A helical protein surface that mixes polar and nonpolar side chains poses a problem of exchange: a binder gains by covering nonpolar groups, but must replace the hydrogen bonds that buried polar groups once made with water. The target here is phosphopantetheine adenylyltransferase from Sphaerochaeta, possibly a single domain of it, and the binder is a nanobody. All structures are computed, and each change in binding reflects a prediction of the variant's interface, with nothing measured.

Target sequence: MKPSYNVAMLPGSFDPPTNGHIDIIERSAILYNKLFVVVADNVQKNCIFTAEERKHMLEQILSGHKNIEVVSYRGLVVEFARENGIGVMIRGVRALVDFGYEFELAMTNKQLNESLEVLFMPTSPKYFQLRSSAIKEMAAYGADISPMVPPLVVQMMGNRVKLLTQ

Starting nanobody: QVQLQESGGGLVQAGGSLRLSCAASGSTFSINNVTWYRQAPGKQREWVATMNNKGVASYASSVEGRFTLSRDNAKNTVYLQMNSLKPEDTAVYYCNLFRKNKNYWGQGTQVTVSS

Predicted starting complex, target first:
């Protein structure tokens, strides 16, 4: 399928979704006619939520945006882009320490799909420190995560973490 | 304070249907997500379906197409219509409400699907 540069994808683990993720997603949705939010279904990652649960959270949180489609995908994101005519992949940048990995992944994706443009978008400064791993740790110790994540995530994290920390 | 009561569980043959109800007091479903979970013996509690405050429903893949959420705001009640039931659907079903940073649970209703 010939790619469209008015259609973007934003892949990620989203385990859980954070206010930083939502910021990037909503800002991206303004710039493109359609945005795919792609939940990575990677069984080798140690995720606290299943890919289906993560997709569900994002669908509910983003339900007010008619040009956003949330999907889960197992496989190479460049193949998802080819199959759906996607010309742009957006990667949120929240931690520069991981930028080397993101850059290498982008170069690999470009080699596999030369018509796919990879763009990096920094998170708003107020969310720069938000990381899913830190949020999971804070929740495990009973800290209030409500300033850092959407309300549905507080709900589902509370149900999940109580079962894990007994 | 918010109180939740599930009802409508029971014993049914495979292929049959049940309609679960979740009634709430002290809150409305229109401003909080209402979520159904289920827990089979020896397994972790798993997500089944959610309806958000705008009435948008989403479902676990294992029940999509068979289960349907609906809401009656006048009665402050959410319904889970369960069709084409399978033995794998046997579990205690719980409704869950999140309000003011606190999760509320009902006591659960048993659903048993015989082959």
């Amino acid at each position: 399928m010939k790619p469209s540069y008015n259609v973007a994808m934003l892949p990620g683990s989203f385990d859980p979704p954070t206010n930083g993720h939502i910021d990037i997603i909503e800002r991206s949705a303004i710039l493109y006619n359609k945005l795919f939010v792609v939940v990575a279904d990677n069984v080798q990652k140690n995720c606290i939520f299943t890919a289906e649960e993560r997709k569900h959270m994002l669908e509910q949180i983003l339900s007010g945006h008619k040009n956003i489609e949330v999907v889960s995908y197992r496989g190479l994101v460049v193949e998802f882009a080819r199959e759906n005519g996607i010309g742009v992949m957006i990667r949120g940048v929240r931690a520069l320490v991981d930028f080397g990995y993101e850059f290498e992944l982008a170069m690999t994706n470009k080699q596999l799909n030369e018509s796919l443009e990879v763009l990096f978008m920094p998170t708003s400064p107020k969310y720069f420190q938000l990381r899913s791993s830190a949020i999971k740790e804070m929740a495990a110790y009973g800290a209030d995560i409500s300033p850092m994540v959407p309300p549905l995530v507080v709900q589902m994290m509370g149900n999940r973490v109580k079962l894990l920390t007994q | 304070q918010v109180q939740l009561q599930e009802s409508g569980g029971g014993l049914v043959q495979a292929g049959g249907s049940l309609r679960l109800s979740c009634a709430a007091s002290g809150s409305t479903f229109s401003i909080n997500n209402v979520t159904w979970y289920r827990q089979a013996p020896g397994k972790q509690r798993e997500w089944v379906a959610t309806m958000n405050n705008k009435g948008v429903a989403s479902y676990a893949s294992s029940v999509e197409g068979r289960f349907t959420l609906s809401r009656d705001n006048a009665k402050n009640t959410v319904y889970l219509q369960m069709n084409s039931l399978k033995p794998e659907d046997t579990a205690v079903y719980y409704c869950n409400l999140f309000r003011k940073n606190k999760n509320y649970w009902g006591q659960g209703t048993q659903v048993t699907v015989s082959s």

Numbering runs sequentially along each chain, with no antibody scheme. Every swap is made in the working design, the best binder so far, which initially has no dependable placement on the target.

## Mutant 1: Ser58 to Gly

Binder Ser58, in CDR2, has no assignable partner yet. Swapping it for Gly is predicted to make the nanobody bind worse. The placement stays uncertain, so contacts cannot explain the loss.

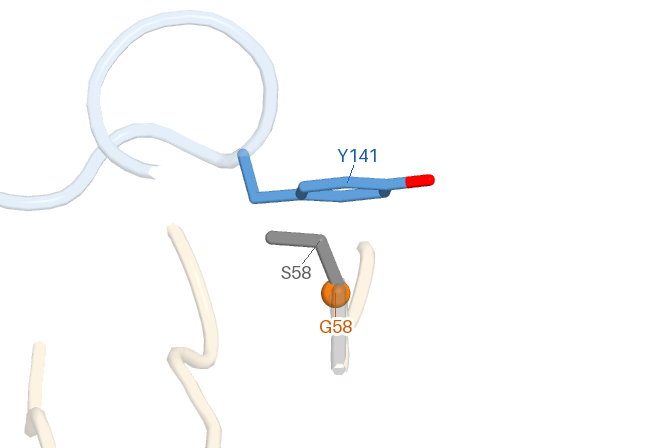
Ser58 to Gly near target Tyr141, with the old binder laid onto the new pose (old side chain gray, new orange, target residues blue). Throughout, dashed lines are the polar contacts of just the one model drawn; the text goes by what most predictions agree on, which may be fewer bonds.

## Mutant 2: Asn52 to Phe

Binder Asn52, also in CDR2, likewise lacks known contacts. By prediction, the Phe variant may well bind less tightly than the working design. The ring removes a hydrogen-bonding amide, but without a reliable complex the cause is unclear.

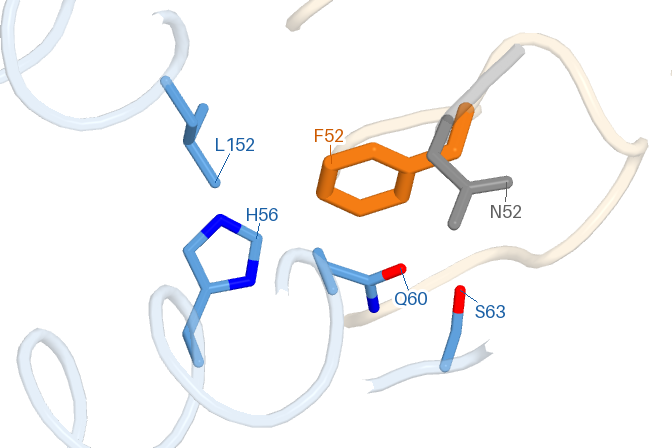
Asn52 to Phe, with target His56, Gln60, Ser63 and Leu152.

## Mutant 3: Ala57 to Lys

CDR2 Ala57, with no established partner, becomes Lys. The modelled grip tightens, and the swap is carried forward. The nanobody now adopts a defined pose, although Lys57 only grazes target Gln60. That contact explains little; attraction to acidic residues on the same helix is one possibility.

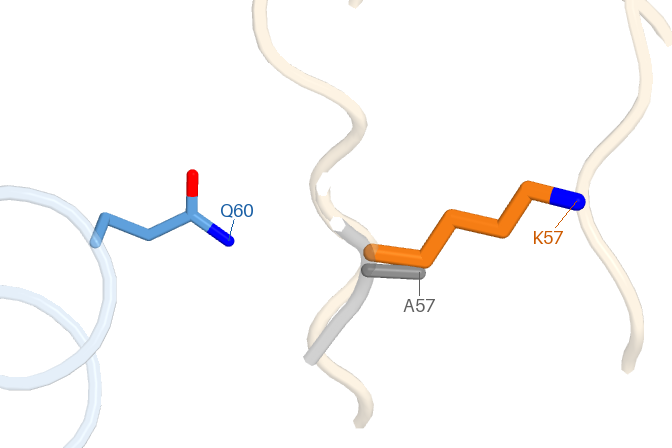
Ala57 to Lys, with target Gln60.

## Mutant 4: Phe98 to Leu

CDR3 Phe98 rests against target Pro151, Val154 and Gln155. With Leu here, the computed call is worse. Leu98 reaches only Pro151, and the pose shifts. Binder Tyr37 moves its hydrogen bond from target Asn159 to Gln155, while binder Val56 loses its backbone bond to target Gln60. In this setting, the smaller side chain seems to cover the patch less fully.

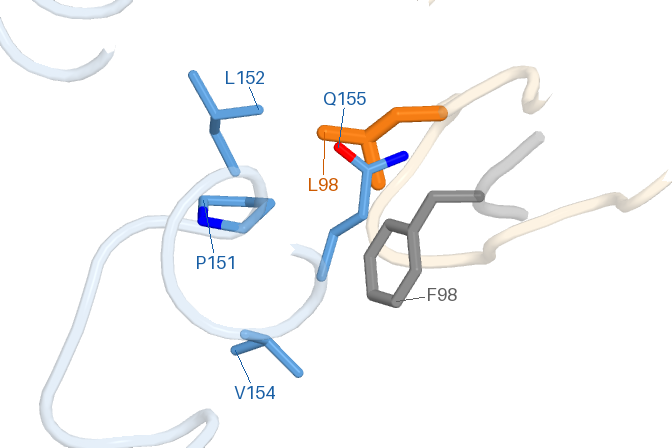
Phe98 to Leu, with target Pro151, Leu152, Val154 and Gln155.

## Mutant 5: Asn103 to Gln

CDR3 Asn103 hydrogen-bonds to target Asn159 and the backbone of Gln155. Lengthening it to Gln worsens predicted binding. The complex becomes ill defined, perhaps because the extra methylene carries the amide past its partners.

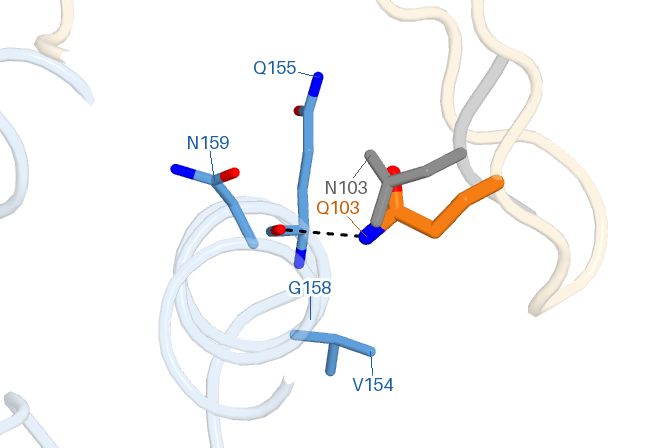
Asn103 to Gln, with target Val154, Gln155, Gly158 and Asn159.

## Mutant 6: Val56 to Asn

CDR2 Val56 lies against target Ser63 and bonds through its backbone to target Gln60. The Asn variant is expected to bind far less tightly. No trustworthy pose remains. Asn could make the same backbone bond, so the branched, nonpolar Val may be what holds the loop in place.

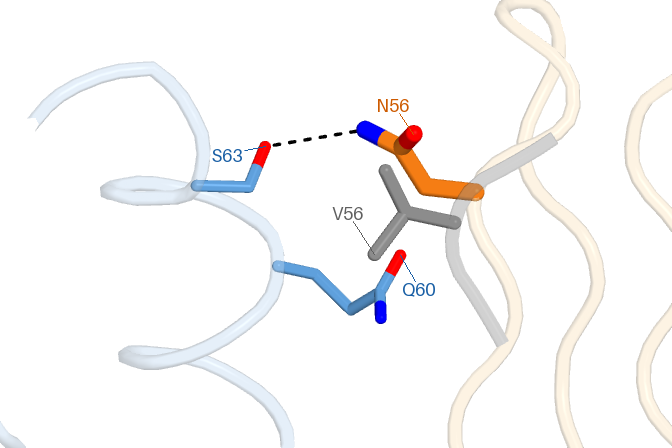
Val56 to Asn, with target Gln60 and Ser63.

## Mutant 7: Phe98 to Tyr

This swap adds a hydroxyl to the binder ring that covers target Pro151, Val154 and Gln155. The predicted grip loosens. Tyr98 keeps Pro151 and Gln155 but loses Val154. Binder Asn52 gains a hydrogen bond to target Ser63, while binder Asn103 loses one to the Gln155 backbone. The hydroxyl probably suits this largely nonpolar patch poorly.

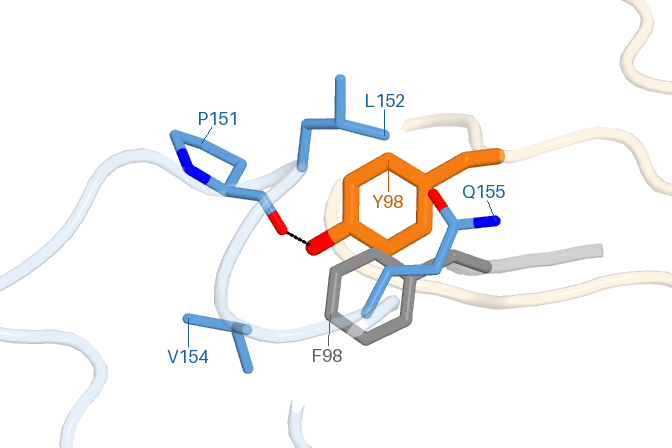
Phe98 to Tyr, with target Pro151, Leu152, Val154 and Gln155.

## Mutant 8: Lys57 to Ile

Binder Lys57, in marginal contact with target Gln60, becomes Ile. The modelled verdict is far worse. As with Ala here, the nanobody finds no settled position, suggesting that the charge or flexibility of Lys matters more than its direct contact.

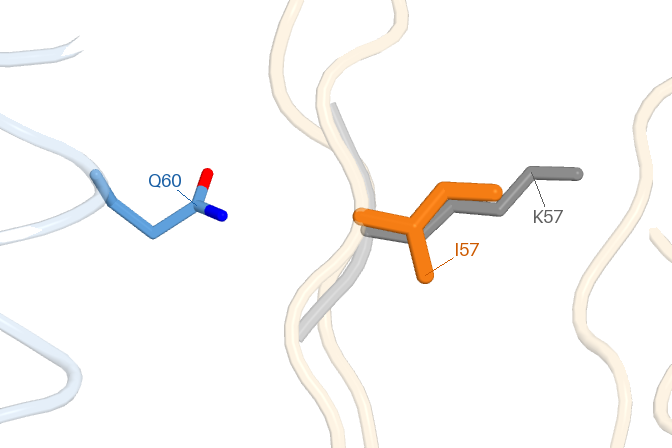
Lys57 to Ile, with target Gln60.

## Mutant 9: Asn103 to Glu

Binder Asn103, the partner of target Asn159 and the Gln155 backbone, becomes Glu. This is predicted to make binding much worse, and the placement turns unreliable. Glu is as long as Gln and also cannot donate a hydrogen bond to a backbone carbonyl, which may explain the larger loss.

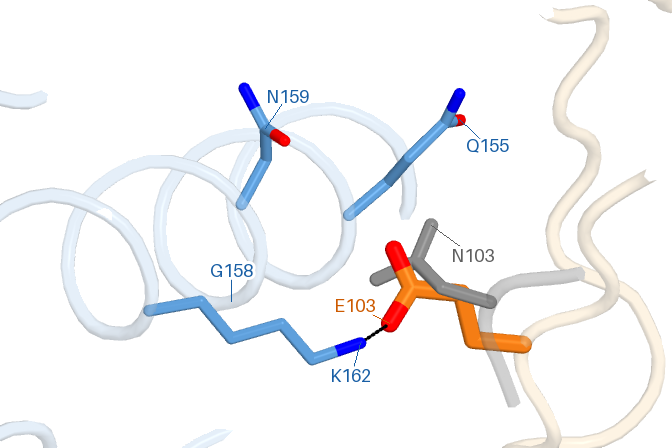
Asn103 to Glu, with target Gln155, Gly158, Asn159 and Lys162.

## Mutant 10: Asn96 to Tyr

CDR3 Asn96 hydrogen-bonds to target Gln155 and Asn159. The Tyr variant is computed to bind much less tightly than the working design. Its docking is unresolved; a bulky ring probably cannot fit where the small amide sat.

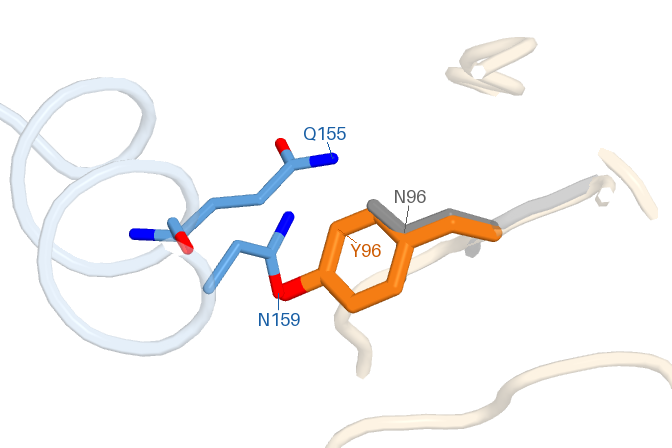
Asn96 to Tyr, laid onto the earlier design's pose, with target Gln155 and Asn159.

## Mutant 11: Asn52 to Ser and Asn101 to Leu

Binder Asn52 lies against target Gln60 and hydrogen-bonds to it, while CDR3 Asn101 skims target Asp144, Ser146 and Val154. With both swapped, the modelled grip loosens sharply. No clear pose survives. Ser may fall short of Gln60, or Leu may sit badly among polar neighbours, but the effects cannot be separated.

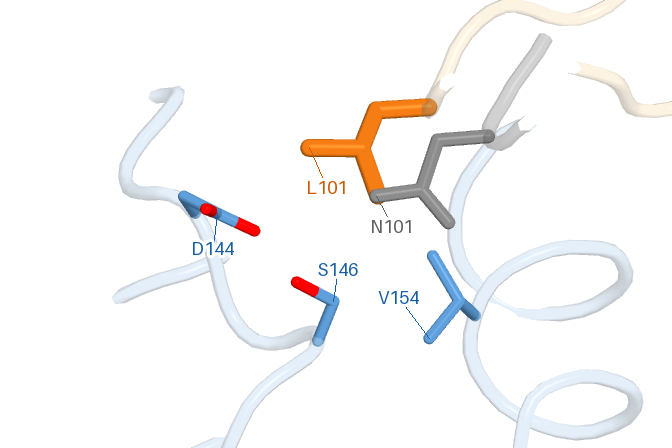
Asn101 to Leu, with target Asp144, Ser146 and Val154.

## Mutant 12: Tyr59 to Trp

CDR2 Tyr59 just brushes target Glu52. For Trp, the predicted call is better, and the swap joins the working design. Trp59 makes no persistent target contact, although binder Asn103 now also leans against target Gln155. Any benefit appears indirect, and the contacts leave it unexplained.

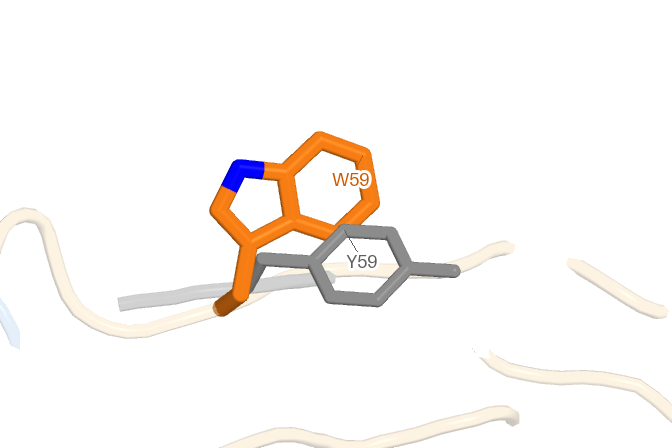
Tyr59 to Trp, with no target residue close enough to draw.

## Mutant 13: Val56 to Ala and Ser58 to Ala

Binder Val56 meets target Gln60 and Ser63, and binder Ser58 hydrogen-bonds to target His56 and Gln60. Trimming both to Ala makes predicted binding far worse. The binding position is no longer defined. Losing either the branched side chain or the hydroxyl could be responsible.

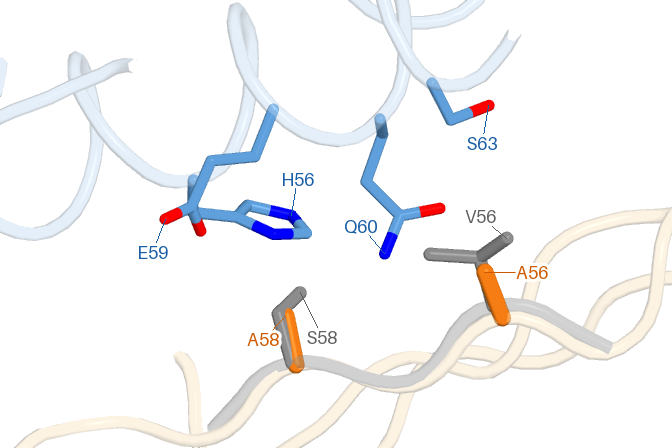
Val56 to Ala and Ser58 to Ala, laid onto the earlier design's pose, with target His56, Glu59, Gln60 and Ser63.

## Mutant 14: Phe98 to His

Binder Phe98, still against target Pro151, Val154 and Gln155, becomes His. This variant is expected to bind far more weakly. It has no credible placement, consistent with a polar ring being costly to bury against proline and valine.

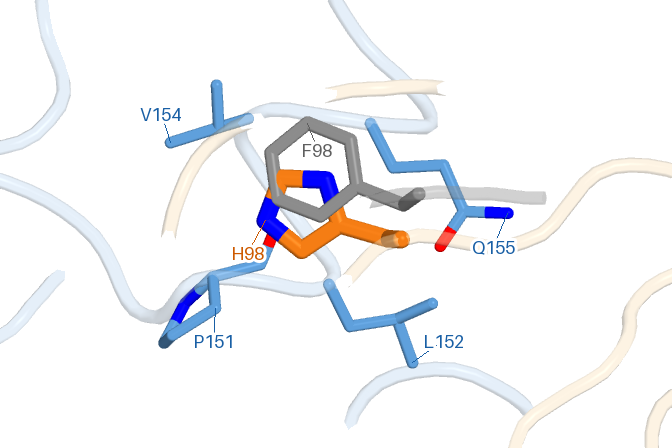
Phe98 to His, with target Pro151, Leu152, Val154 and Gln155.

## Mutant 15: Phe98 to Leu

Leu again replaces binder Phe98 over target Pro151, Val154 and Gln155, now with Trp59 present. The computed grip loosens. Leu98 reaches Pro151 and Gln155 but misses Val154. Binder Tyr37 and Asn103 lose their hydrogen bonds to target Asn159 and the Gln155 backbone, respectively. Incomplete coverage of the patch is again a plausible cause.

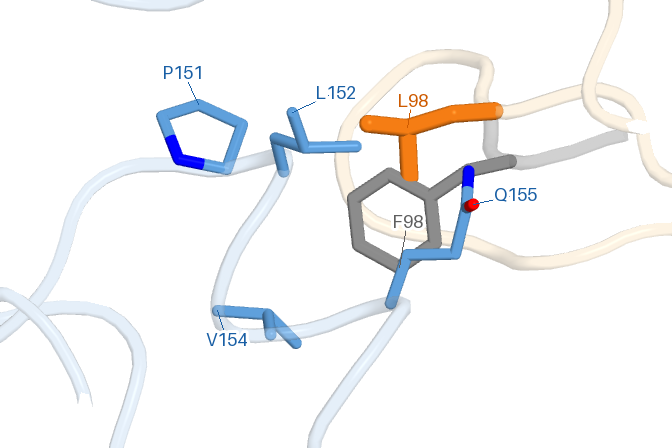
Phe98 to Leu, with target Pro151, Leu152, Val154 and Gln155.

## Mutant 16: Thr35 to Leu

CDR1 Thr35 hydrogen-bonds to target Gln155. With Leu in its place, the prediction is better binding, and the swap is kept. Leu35 nestles against target Leu152, Gln155 and Met156, and binder Asn101 gains a hydrogen bond to target Asp144. Covering this nonpolar surface likely outweighs the bond given up.

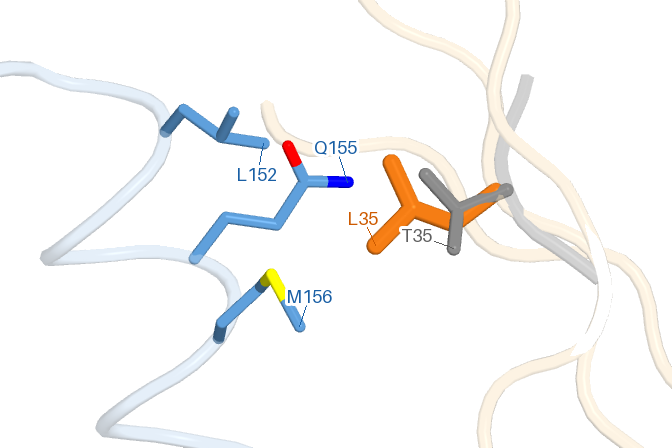
Thr35 to Leu, with target Leu152, Gln155 and Met156.

## Mutant 17: Ser58 to Thr and Phe98 to Leu

Binder Ser58 bonds to target His56 and Gln60, while binder Phe98 now touches target Val154 and Gln155. Together, the swaps are predicted to improve binding, and both are retained. Thr58 keeps both bonds and adds close contact with Gln60; Leu98 spans Pro151, Val154 and Gln155. Binder Asn33 and Asn101 gain hydrogen bonds to target Gln155 and Ser146, respectively, while binder Tyr37 and Asn96 lose theirs to target Asn159. Leu98 may fit differently with Leu35 and Thr58 present, but neither new swap can be credited alone.

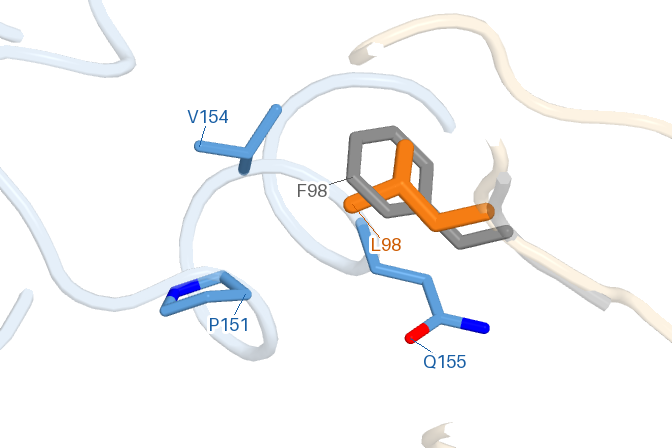
Phe98 to Leu, with target Pro151, Val154 and Gln155.

## Mutant 18: Leu97 to Gly

CDR3 Leu97 has only glancing contact with target Gln155. By prediction, the Gly variant binds about as tightly as the working design, which is left unchanged. The faint contact persists, although binder Trp47 loses touch with target Glu52. The Leu97 side chain apparently contributes little to the interface.

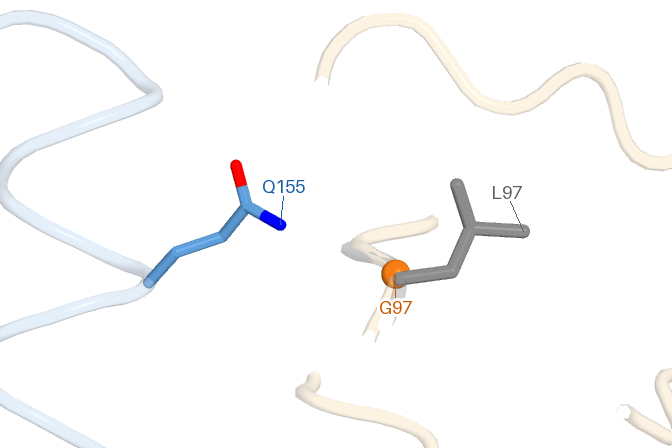
Leu97 to Gly, with target Gln155.

## What the target wants

The best design is mutant 17, carrying Thr35 to Leu, Ala57 to Lys, Ser58 to Thr, Tyr59 to Trp and Phe98 to Leu. It is predicted to bind far better than the start, with a confidently modelled interface.

Final nanobody: QVQLQESGGGLVQAGGSLRLSCAASGSTFSINNVLWYRQAPGKQREWVATMNNKGVKTWASSVEGRFTLSRDNAKNTVYLQMNSLKPEDTAVYYCNLLRKNKNYWGQGTQVTVSS

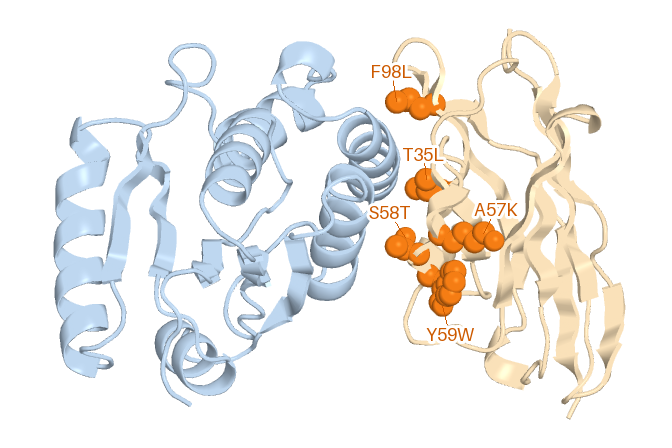
The final complex, with the target pale blue, the binder pale orange and side chains that differ from the start as orange spheres.

The predictions favor a binder that engages two helical stretches. Around target His56, Gln60 and Ser63, they favor compact hydrogen-bonding side chains at binder Thr50, Asn52 and Thr58, with branched Val at 56. Lys57 and Trp59 are preferred despite little or no direct contact. The framework also contributes: binder Trp47 lies against target Glu52, His56 and Met156, and binder Tyr37 and Trp105 flank target Asn159.

Around target Gln155, they favor hydrogen bonds from binder Asn96, Asn103 and the Asn33 backbone, bordered by nonpolar side chains. Binder Leu35 covers target Leu152 and Met156, and position 98 covers target Pro151 and Val154, with the choice of Phe or Leu apparently depending on the other swaps present.

The predictions disfavor polar rings at binder position 98, longer or acidic side chains at 103, bulky Tyr at 96, Asn at 56, and Ala or Ile in place of Lys57.